Q: What surface does this minibinder cover?

A: Its helices lie across a largely hydrophobic, helical face in the C-terminal part of a BlaI/MecI/CopY family transcriptional regulator from Bacillota. The structures and the effect of every mutation are computed, not measured.

Q: These are the starting sequences.

Target: MEPIQLMSDSEKEIMEIIWDNGGRIYISELLEAVAEAGREWKRTTVRTFLTRLMEKGLLLGVRQGKNCEYRAAITKEEYLSGQARNFVEEVFDGNVKDLLASLIGPEKLETEEIEQLQSFWEKCREDMQ

Binder: MFSEKIKKILEFALELLENEYNYVMREVREEGYASPEEEELLKQLAESIKFVKEILEEDEEAQ

Structure prediction before any mutation:
Amino acid sequence: MEPIQLMSDSEKEIMEIIWDNGGRIYISELLEAVAEAGREWKRTTVRTFLTRLMEKGLLLGVRQGKNCEYRAAITKEEYLSGQARNFVEEVFDGNVKDLLASLIGPEKLETEEIEQLQSFWEKCREDMQ
Amino acid sequence: MFSEKIKKILEFALELLENEYNYVMREVREEGYASPEEEELLKQLAESIKFVKEILEEDEEAQ
Repeated sequence: MEPIQLMSDSEKEIMEIIWDNGGRIYISELLEAVAEAGREWKRTTVRTFLTRLMEKGLLLGVRQGKNCEYRAAITKEEYLSGQARNFVEEVFDGNVKDLLASLIGPEKLETEEIEQLQSFWEKCREDMQ
Repeated sequence: MFSEKIKKILEFALELLENEYNYVMREVREEGYASPEEEELLKQLAESIKFVKEILEEDEEAQ
């Protein structure tokens, strides 16, 4: 039961395309879908995102004859369940920064916002005892 | 007071937690009982839901 790895926004867009395509897609179809979504990503950029997703255990590359097909390793529902469980762990560990990072990534967090939330969090935890 | 960004994140977290709670409850109902692991998870989810709701309610009152 390993924690679900966080996805970047770009990685989430790719996984959504794959999940909407029945959980699998060939690279040429993925490039077409990305372009239709308004993204001008080169093939090499898309391949970088795919490699990162495979390293995170969210995606598999499967050879289909002379082509490679990418398959989601987990369903969207399984991913969301993992996020919820990660969040529960952070609530009980009392780590506000990690709690928020589990949902949106640490680079989107501002120090002042974290400190304000930490103050409210500690007050609320005391009230729940 | 939280920024609008933080409130939206907490509201998303609440939706995520409630969906997981409902999912685990559905499995428990189909099985007719909850395993010790499911009971603990449901308790933790319920406590996390209450915690996030308390944070959101405290922020509204502090405005």

How are the designs compared?

A: Each is built on the baseline, the best design so far, and judged against it. Below, residues numbered up to 63 belong to the binder, and higher numbers to the target.

Q: Binder Glu20 hydrogen-bonds to target Ser81, rests against Ala84 and forms a salt bridge with Arg85. Imagine changing only this residue, with p.Glu20Gln. How would affinity compare?

A: Predicted affinity is lower, and the binder has no reliable placement. Glutamine has similar reach but no charge, so the carboxylate probably matters here. The baseline stays.

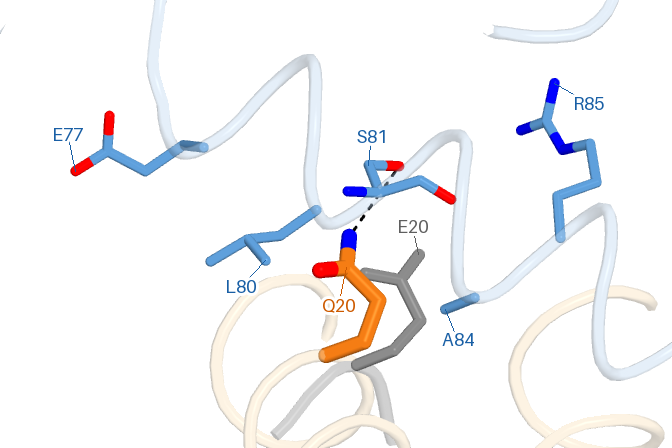
The p.Glu20Gln site near Ser81, Ala84 and Arg85, with the old side chain gray, the new one orange and target residues blue. In every panel, a dashed line is a polar contact in that particular model; the text counts only contacts that most of the models share.

Q: How does p.Glu20Asp+p.Leu45Trp alter recognition? Besides Glu20, it replaces a leucine touching target Val88.

A: Predicted recognition worsens, and the binding arrangement becomes uncertain. Aspartate may fall short of Ser81, or tryptophan may crowd the interface, but their effects cannot be separated. Neither is kept.

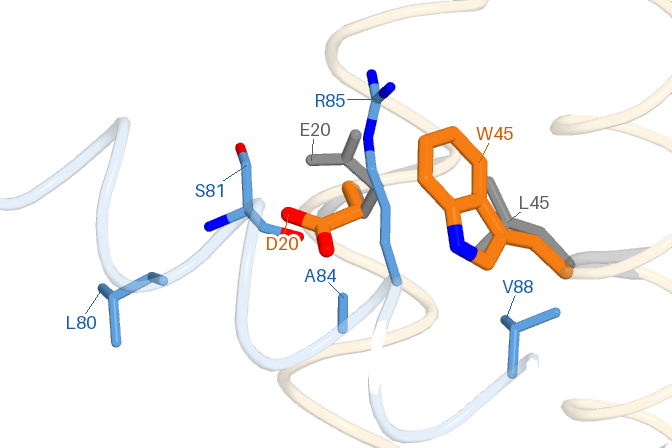
The p.Glu20Asp+p.Leu45Trp variant laid onto the earlier pose, near target Ser81, Arg85 and Val88.

Q: Leu41 leans on target Arg85. Weaker or stronger with p.Leu41Trp?

A: Stronger, by prediction, and this becomes the baseline. Trp41 covers Ala84, Arg85 and Val88, and its broad ring plausibly buries more surface. Binder Phe2 and Ser3 also gain contact with Gln116. The improvement comes even though Glu20 loses its salt bridge and Leu45 draws away from Val88.

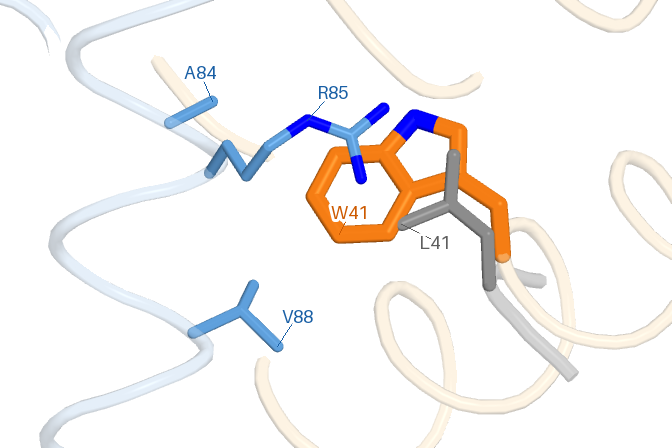
The p.Leu41Trp site with target Ala84, Arg85 and Val88.

Q: Leu16 nestles among target Leu80, Gln83 and Ala84. Is p.Leu16Thr worth pursuing?

A: No, it is predicted to bind worse, with no dependable position on the target. Threonine is shorter, more polar and less favorable in a helix, so it probably fills this hydrophobic spot poorly. Leucine stays.

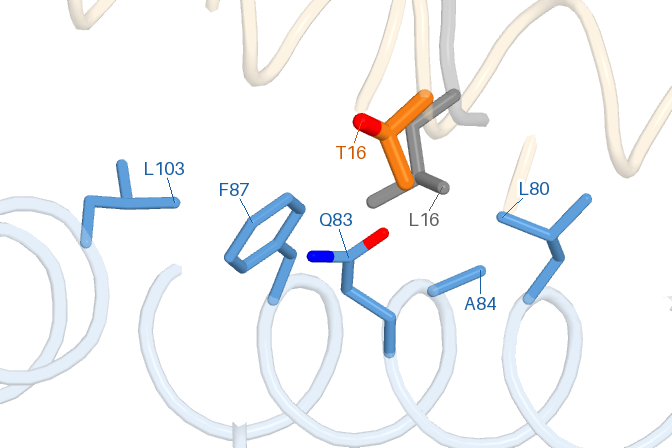
The p.Leu16Thr site with target Leu80, Gln83 and Ala84.

Q: Phe2, in the N-terminal loop, touches target Gln116, Leu117 and Phe120. How would affinity compare with p.Phe2Leu alone?

A: Expected affinity is higher, making this the baseline. Leu2 touches the same residues, and binder Asp59 now meets Phe120. A smaller hydrophobic side chain may fit more easily, though the contacts reveal little about why.

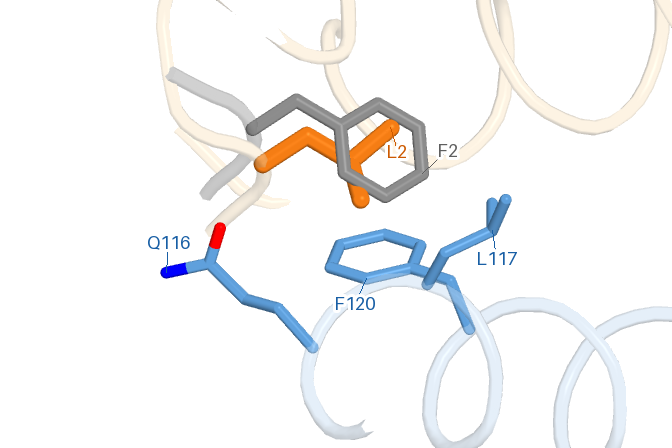
The p.Phe2Leu site with target Gln116, Leu117 and Phe120.

Q: How does p.Leu2Tyr+p.Glu20Asp+p.Leu45Tyr alter recognition? Leu2 has those contacts, Glu20 meets Ser81 and Ala84, and Leu45 only grazes Val88.

A: Modelled recognition worsens sharply, and no convincing complex emerges. The design restores a ring at position 2, shortens the acid at 20 and adds bulk at 45. Any of these could contribute, and all are dropped.

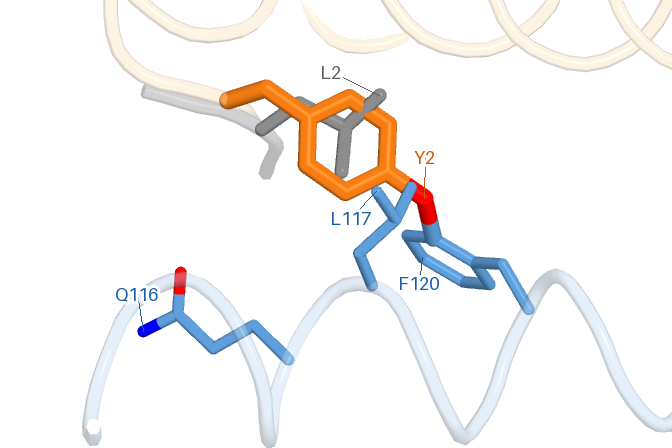
The p.Leu2Tyr site with target Gln116, Leu117 and Phe120.

Q: Ile9 contacts target Leu103 and Ile104, Tyr23 brushes Glu77, and Phe51 now rests on Trp121. Weaker or stronger with p.Ile9Leu+p.Tyr23Arg+p.Phe51Met?

A: Predicted binding is stronger, and all three enter the baseline. Leu9 keeps the same partners. Arg23 lies against Glu77 and hydrogen-bonds to Ser81, despite the like charge of nearby Arg85. Met51 reaches Trp121, Cys124, Arg125 and Met128, while binder Phe12 gains Gln83 and Ala13 gains Leu103. Methionine's flexibility and arginine's polar reach may both help, but no mutation can be credited alone.

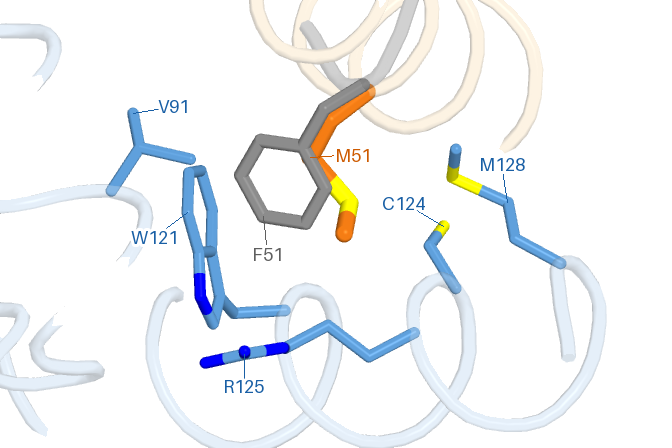
The p.Phe51Met site with target Trp121, Cys124, Arg125 and Met128.

Q: Glu20 still hydrogen-bonds to Ser81 and touches Ala84. Is p.Glu20Thr worth pursuing?

A: No, computed binding is far worse, and the binder's placement is unresolved. Threonine offers neither glutamate's reach nor its charge, which apparently matter even without the Arg85 salt bridge. Glutamate stays.

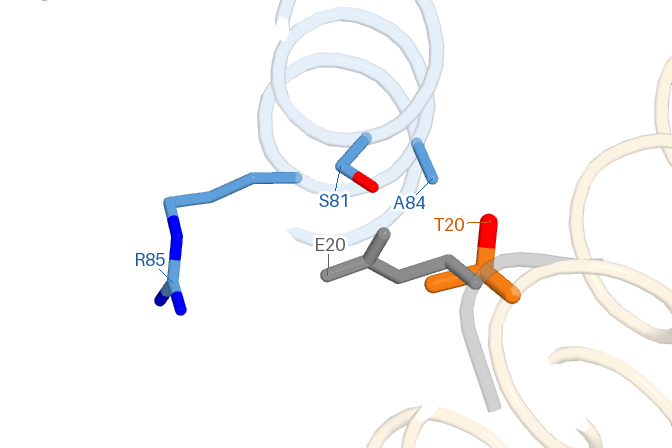
The p.Glu20Thr site with target Ser81, Ala84 and Arg85.

Q: Glu47 lies against target Phe92. Imagine p.Glu47Val as the only difference. Where does affinity land?

A: Predicted affinity is roughly unchanged. Valine also touches Phe92, suggesting that either side chain supplies enough carbon surface for this contact. The baseline stands.

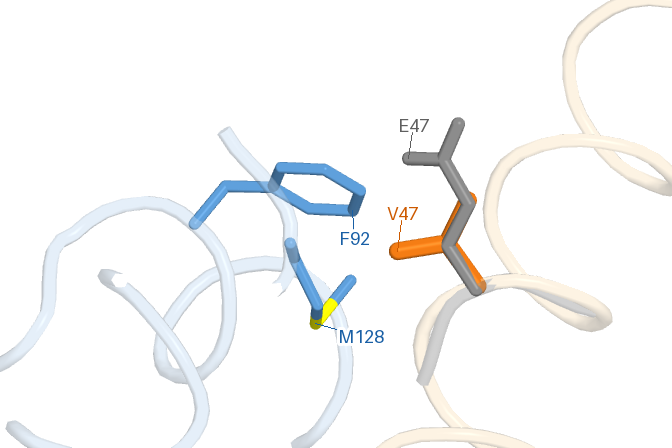
The p.Glu47Val site with target Phe92 and Met128.

Q: Glu54 touches target Cys124, while Glu58 contacts Phe120 and forms a salt bridge with Lys123. What does p.Glu54Ser+p.Glu58Ala do to recognition?

A: It is essentially unchanged in the prediction, so neither is adopted. Ser54 still meets Cys124, but Ala58 makes no consistent contact. The salt bridge seems to add little, perhaps because water competes for its charges.

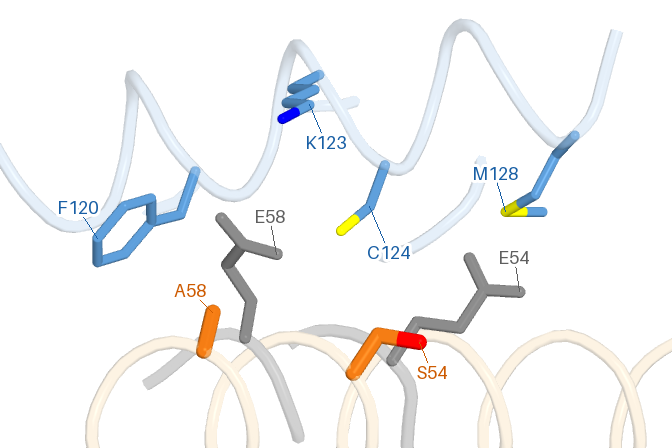
The p.Glu54Ser+p.Glu58Ala sites with target Phe120, Lys123 and Cys124.

Q: Lys5 hydrogen-bonds to the backbone of target Lys108 and pairs with Glu113. Gln44 touches Phe92, and Asp59 touches Phe120. Weaker or stronger with p.Lys5Arg+p.Gln44Phe+p.Asp59Met?

A: Weaker, as modelled, so the baseline holds. Arg5 keeps lysine's interactions and adds a salt bridge to Glu110, while Phe44 and Met59 retain their aromatic partners. However, binder Leu2 trades Gln116 and Leu117 for Glu112, and Ile6 loses Leu100. The disturbed packing may outweigh the added charge pair, though the responsible mutation is unclear.

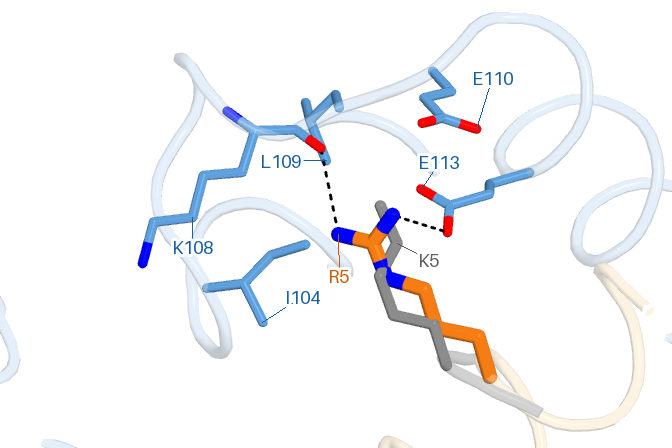
The p.Lys5Arg site with target Lys108, Glu110 and Glu113.

Q: Is p.Glu58Ala worth pursuing by itself, given that Glu58 meets Phe120 and Lys123?

A: Not for binding, which is predicted to stay about the same. Here alanine touches Phe120 but cannot pair with Lys123, more direct evidence that this salt bridge is dispensable. The baseline is retained.

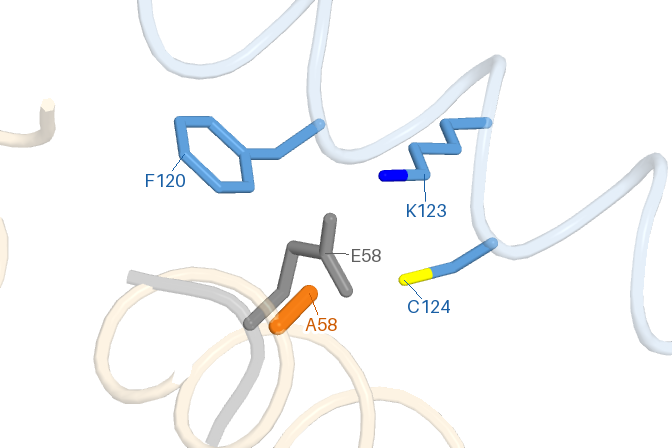
The p.Glu58Ala site with target Phe120, Lys123 and Cys124.

Q: Phe12 contacts target Gln83 and Leu103, and Met51 spans Trp121, Cys124, Arg125 and Met128. How would affinity compare with p.Phe12Thr+p.Met51His?

A: Expected affinity is lower, and both are discarded. His51 keeps methionine's partners, but Thr12 makes no lasting contact. Binder Leu9 also loses Leu103, although Ile6 gains Leu117. Uncovering Leu103 is a plausible cost, but so is placing polar histidine among hydrophobic neighbors.

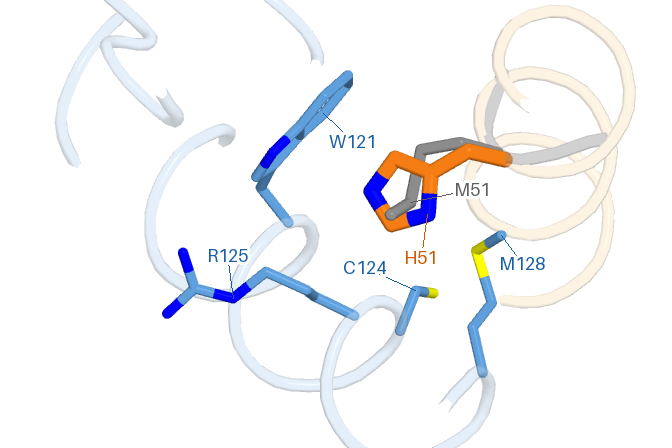
The p.Met51His site with target Trp121, Cys124, Arg125 and Met128.

Q: Ile55 touches target Leu117, Phe120, Trp121 and Cys124, and Asp59 sits against Phe120. How does p.Ile55Val+p.Asp59Asn alter recognition?

A: Predicted recognition improves, and the pair joins the baseline. Val55 touches only Trp121 and Cys124, and Asn59 stays on Phe120. Binder Ile6 gains Leu117, and Glu58 gains Cys124. Less bulk may let the helices settle, or a neutral amide may suit the aromatic ring better than an acid. The design does not distinguish these explanations.

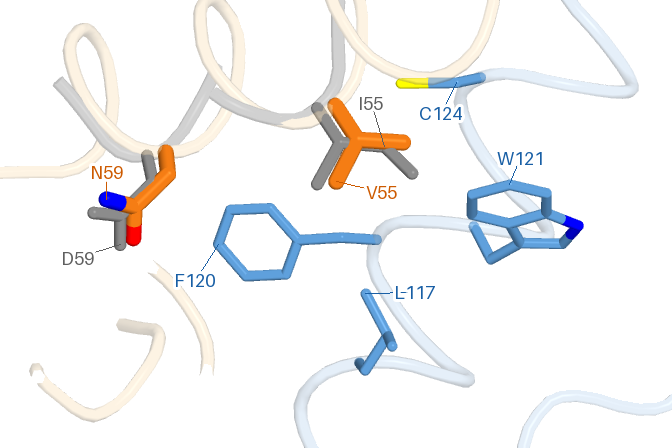
The p.Ile55Val+p.Asp59Asn sites with target Leu117, Phe120, Trp121 and Cys124.

Q: Glu58 now touches Phe120 and Cys124 while pairing with Lys123. Weaker or stronger with p.Glu58Met?

A: Neither, according to the prediction, and it is not adopted. Methionine keeps all these neighbors without the salt bridge. As with alanine, the position appears indifferent to losing its charge.

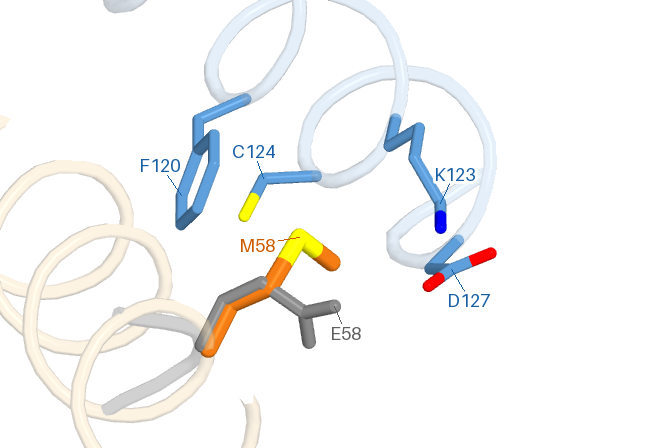
The p.Glu58Met site with target Phe120, Lys123 and Cys124.

Q: Leu16 remains against target Leu80, Gln83 and Ala84. Is p.Leu16Lys worth pursuing?

A: No, it is expected to bind far worse, so leucine stays. Lys16 leaves those partners for Phe87. Binder Phe12 loses Gln83, Ala13 loses Leu103, and Arg26 loses its salt bridge with Glu77. A charge is probably costly to bury here, and the threonine result likewise suggests a need for hydrophobic bulk.

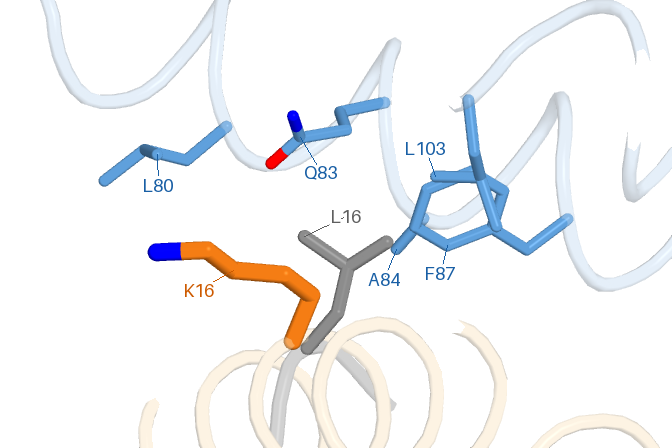
The p.Leu16Lys site with target Leu80, Gln83, Ala84 and Phe87.

Q: Glu20 meets Ser81 and Ala84, Glu58 meets Phe120, Lys123 and Cys124, and Asn59 touches Phe120. How would affinity compare with p.Glu20Ala+p.Glu58Ser+p.Asn59Ser?

A: Predicted affinity is lower, leaving the baseline in place. Ala20 loses the Ser81 hydrogen bond and only skims Ala84, while both serines touch just Phe120. Earlier designs make position 20 the likeliest cause, though this one does not isolate it.

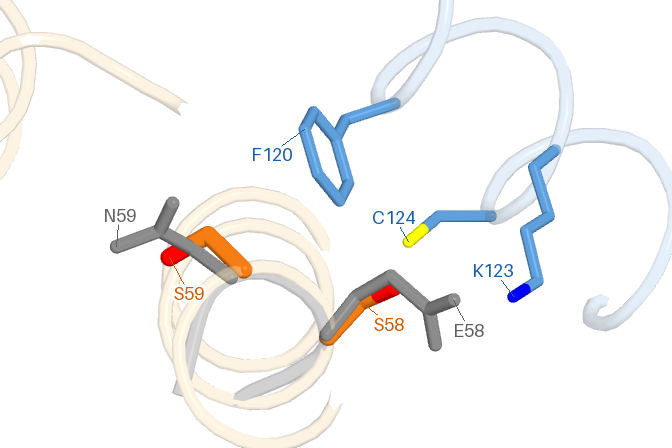
The p.Glu58Ser+p.Asn59Ser sites with target Phe120, Lys123 and Cys124.

Q: Which design is best overall?

A: The one carrying p.Phe2Leu+p.Ile9Leu+p.Tyr23Arg+p.Leu41Trp+p.Phe51Met+p.Ile55Val+p.Asp59Asn. It is predicted to bind far better than the starting design, with a confidently modelled interface.

Its sequence is: MLSEKIKKLLEFALELLENEYNRVMREVREEGYASPEEEEWLKQLAESIKMVKEVLEENEEAQ

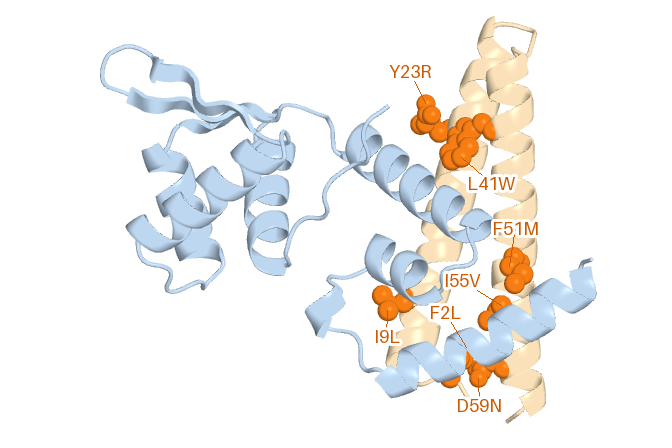
The final complex, with the target pale blue, the binder pale orange and side chains that differ from the start as orange spheres.

Q: What does this target want from a binder?

A: The predictions favor well-fitted hydrophobic packing with a specific polar anchor. Single mutations give the clearest evidence: Leu16 against target Leu80, Gln83 and Ala84, Glu20 reaching Ser81, broad Trp41 over Ala84, Arg85 and Val88, and leucine rather than phenylalanine at position 2 beside Leu117 and Phe120.

Combined mutations give less direct support to Leu9 and Phe12 around target Leu103, Arg23 near Glu77 and Ser81, Met51 and Val55 against Trp121 and Cys124, and neutral Asn59 on Phe120. Positions 47, 54 and 58 tolerate the substitutions tried.

The predictions disfavor polar or charged residues at position 16, and shortening or neutralizing Glu20. Large aromatics at 45 are suspect, though they appear only alongside p.Glu20Asp. Preserving the hydrophobic fit seems to matter more than adding salt bridges around it.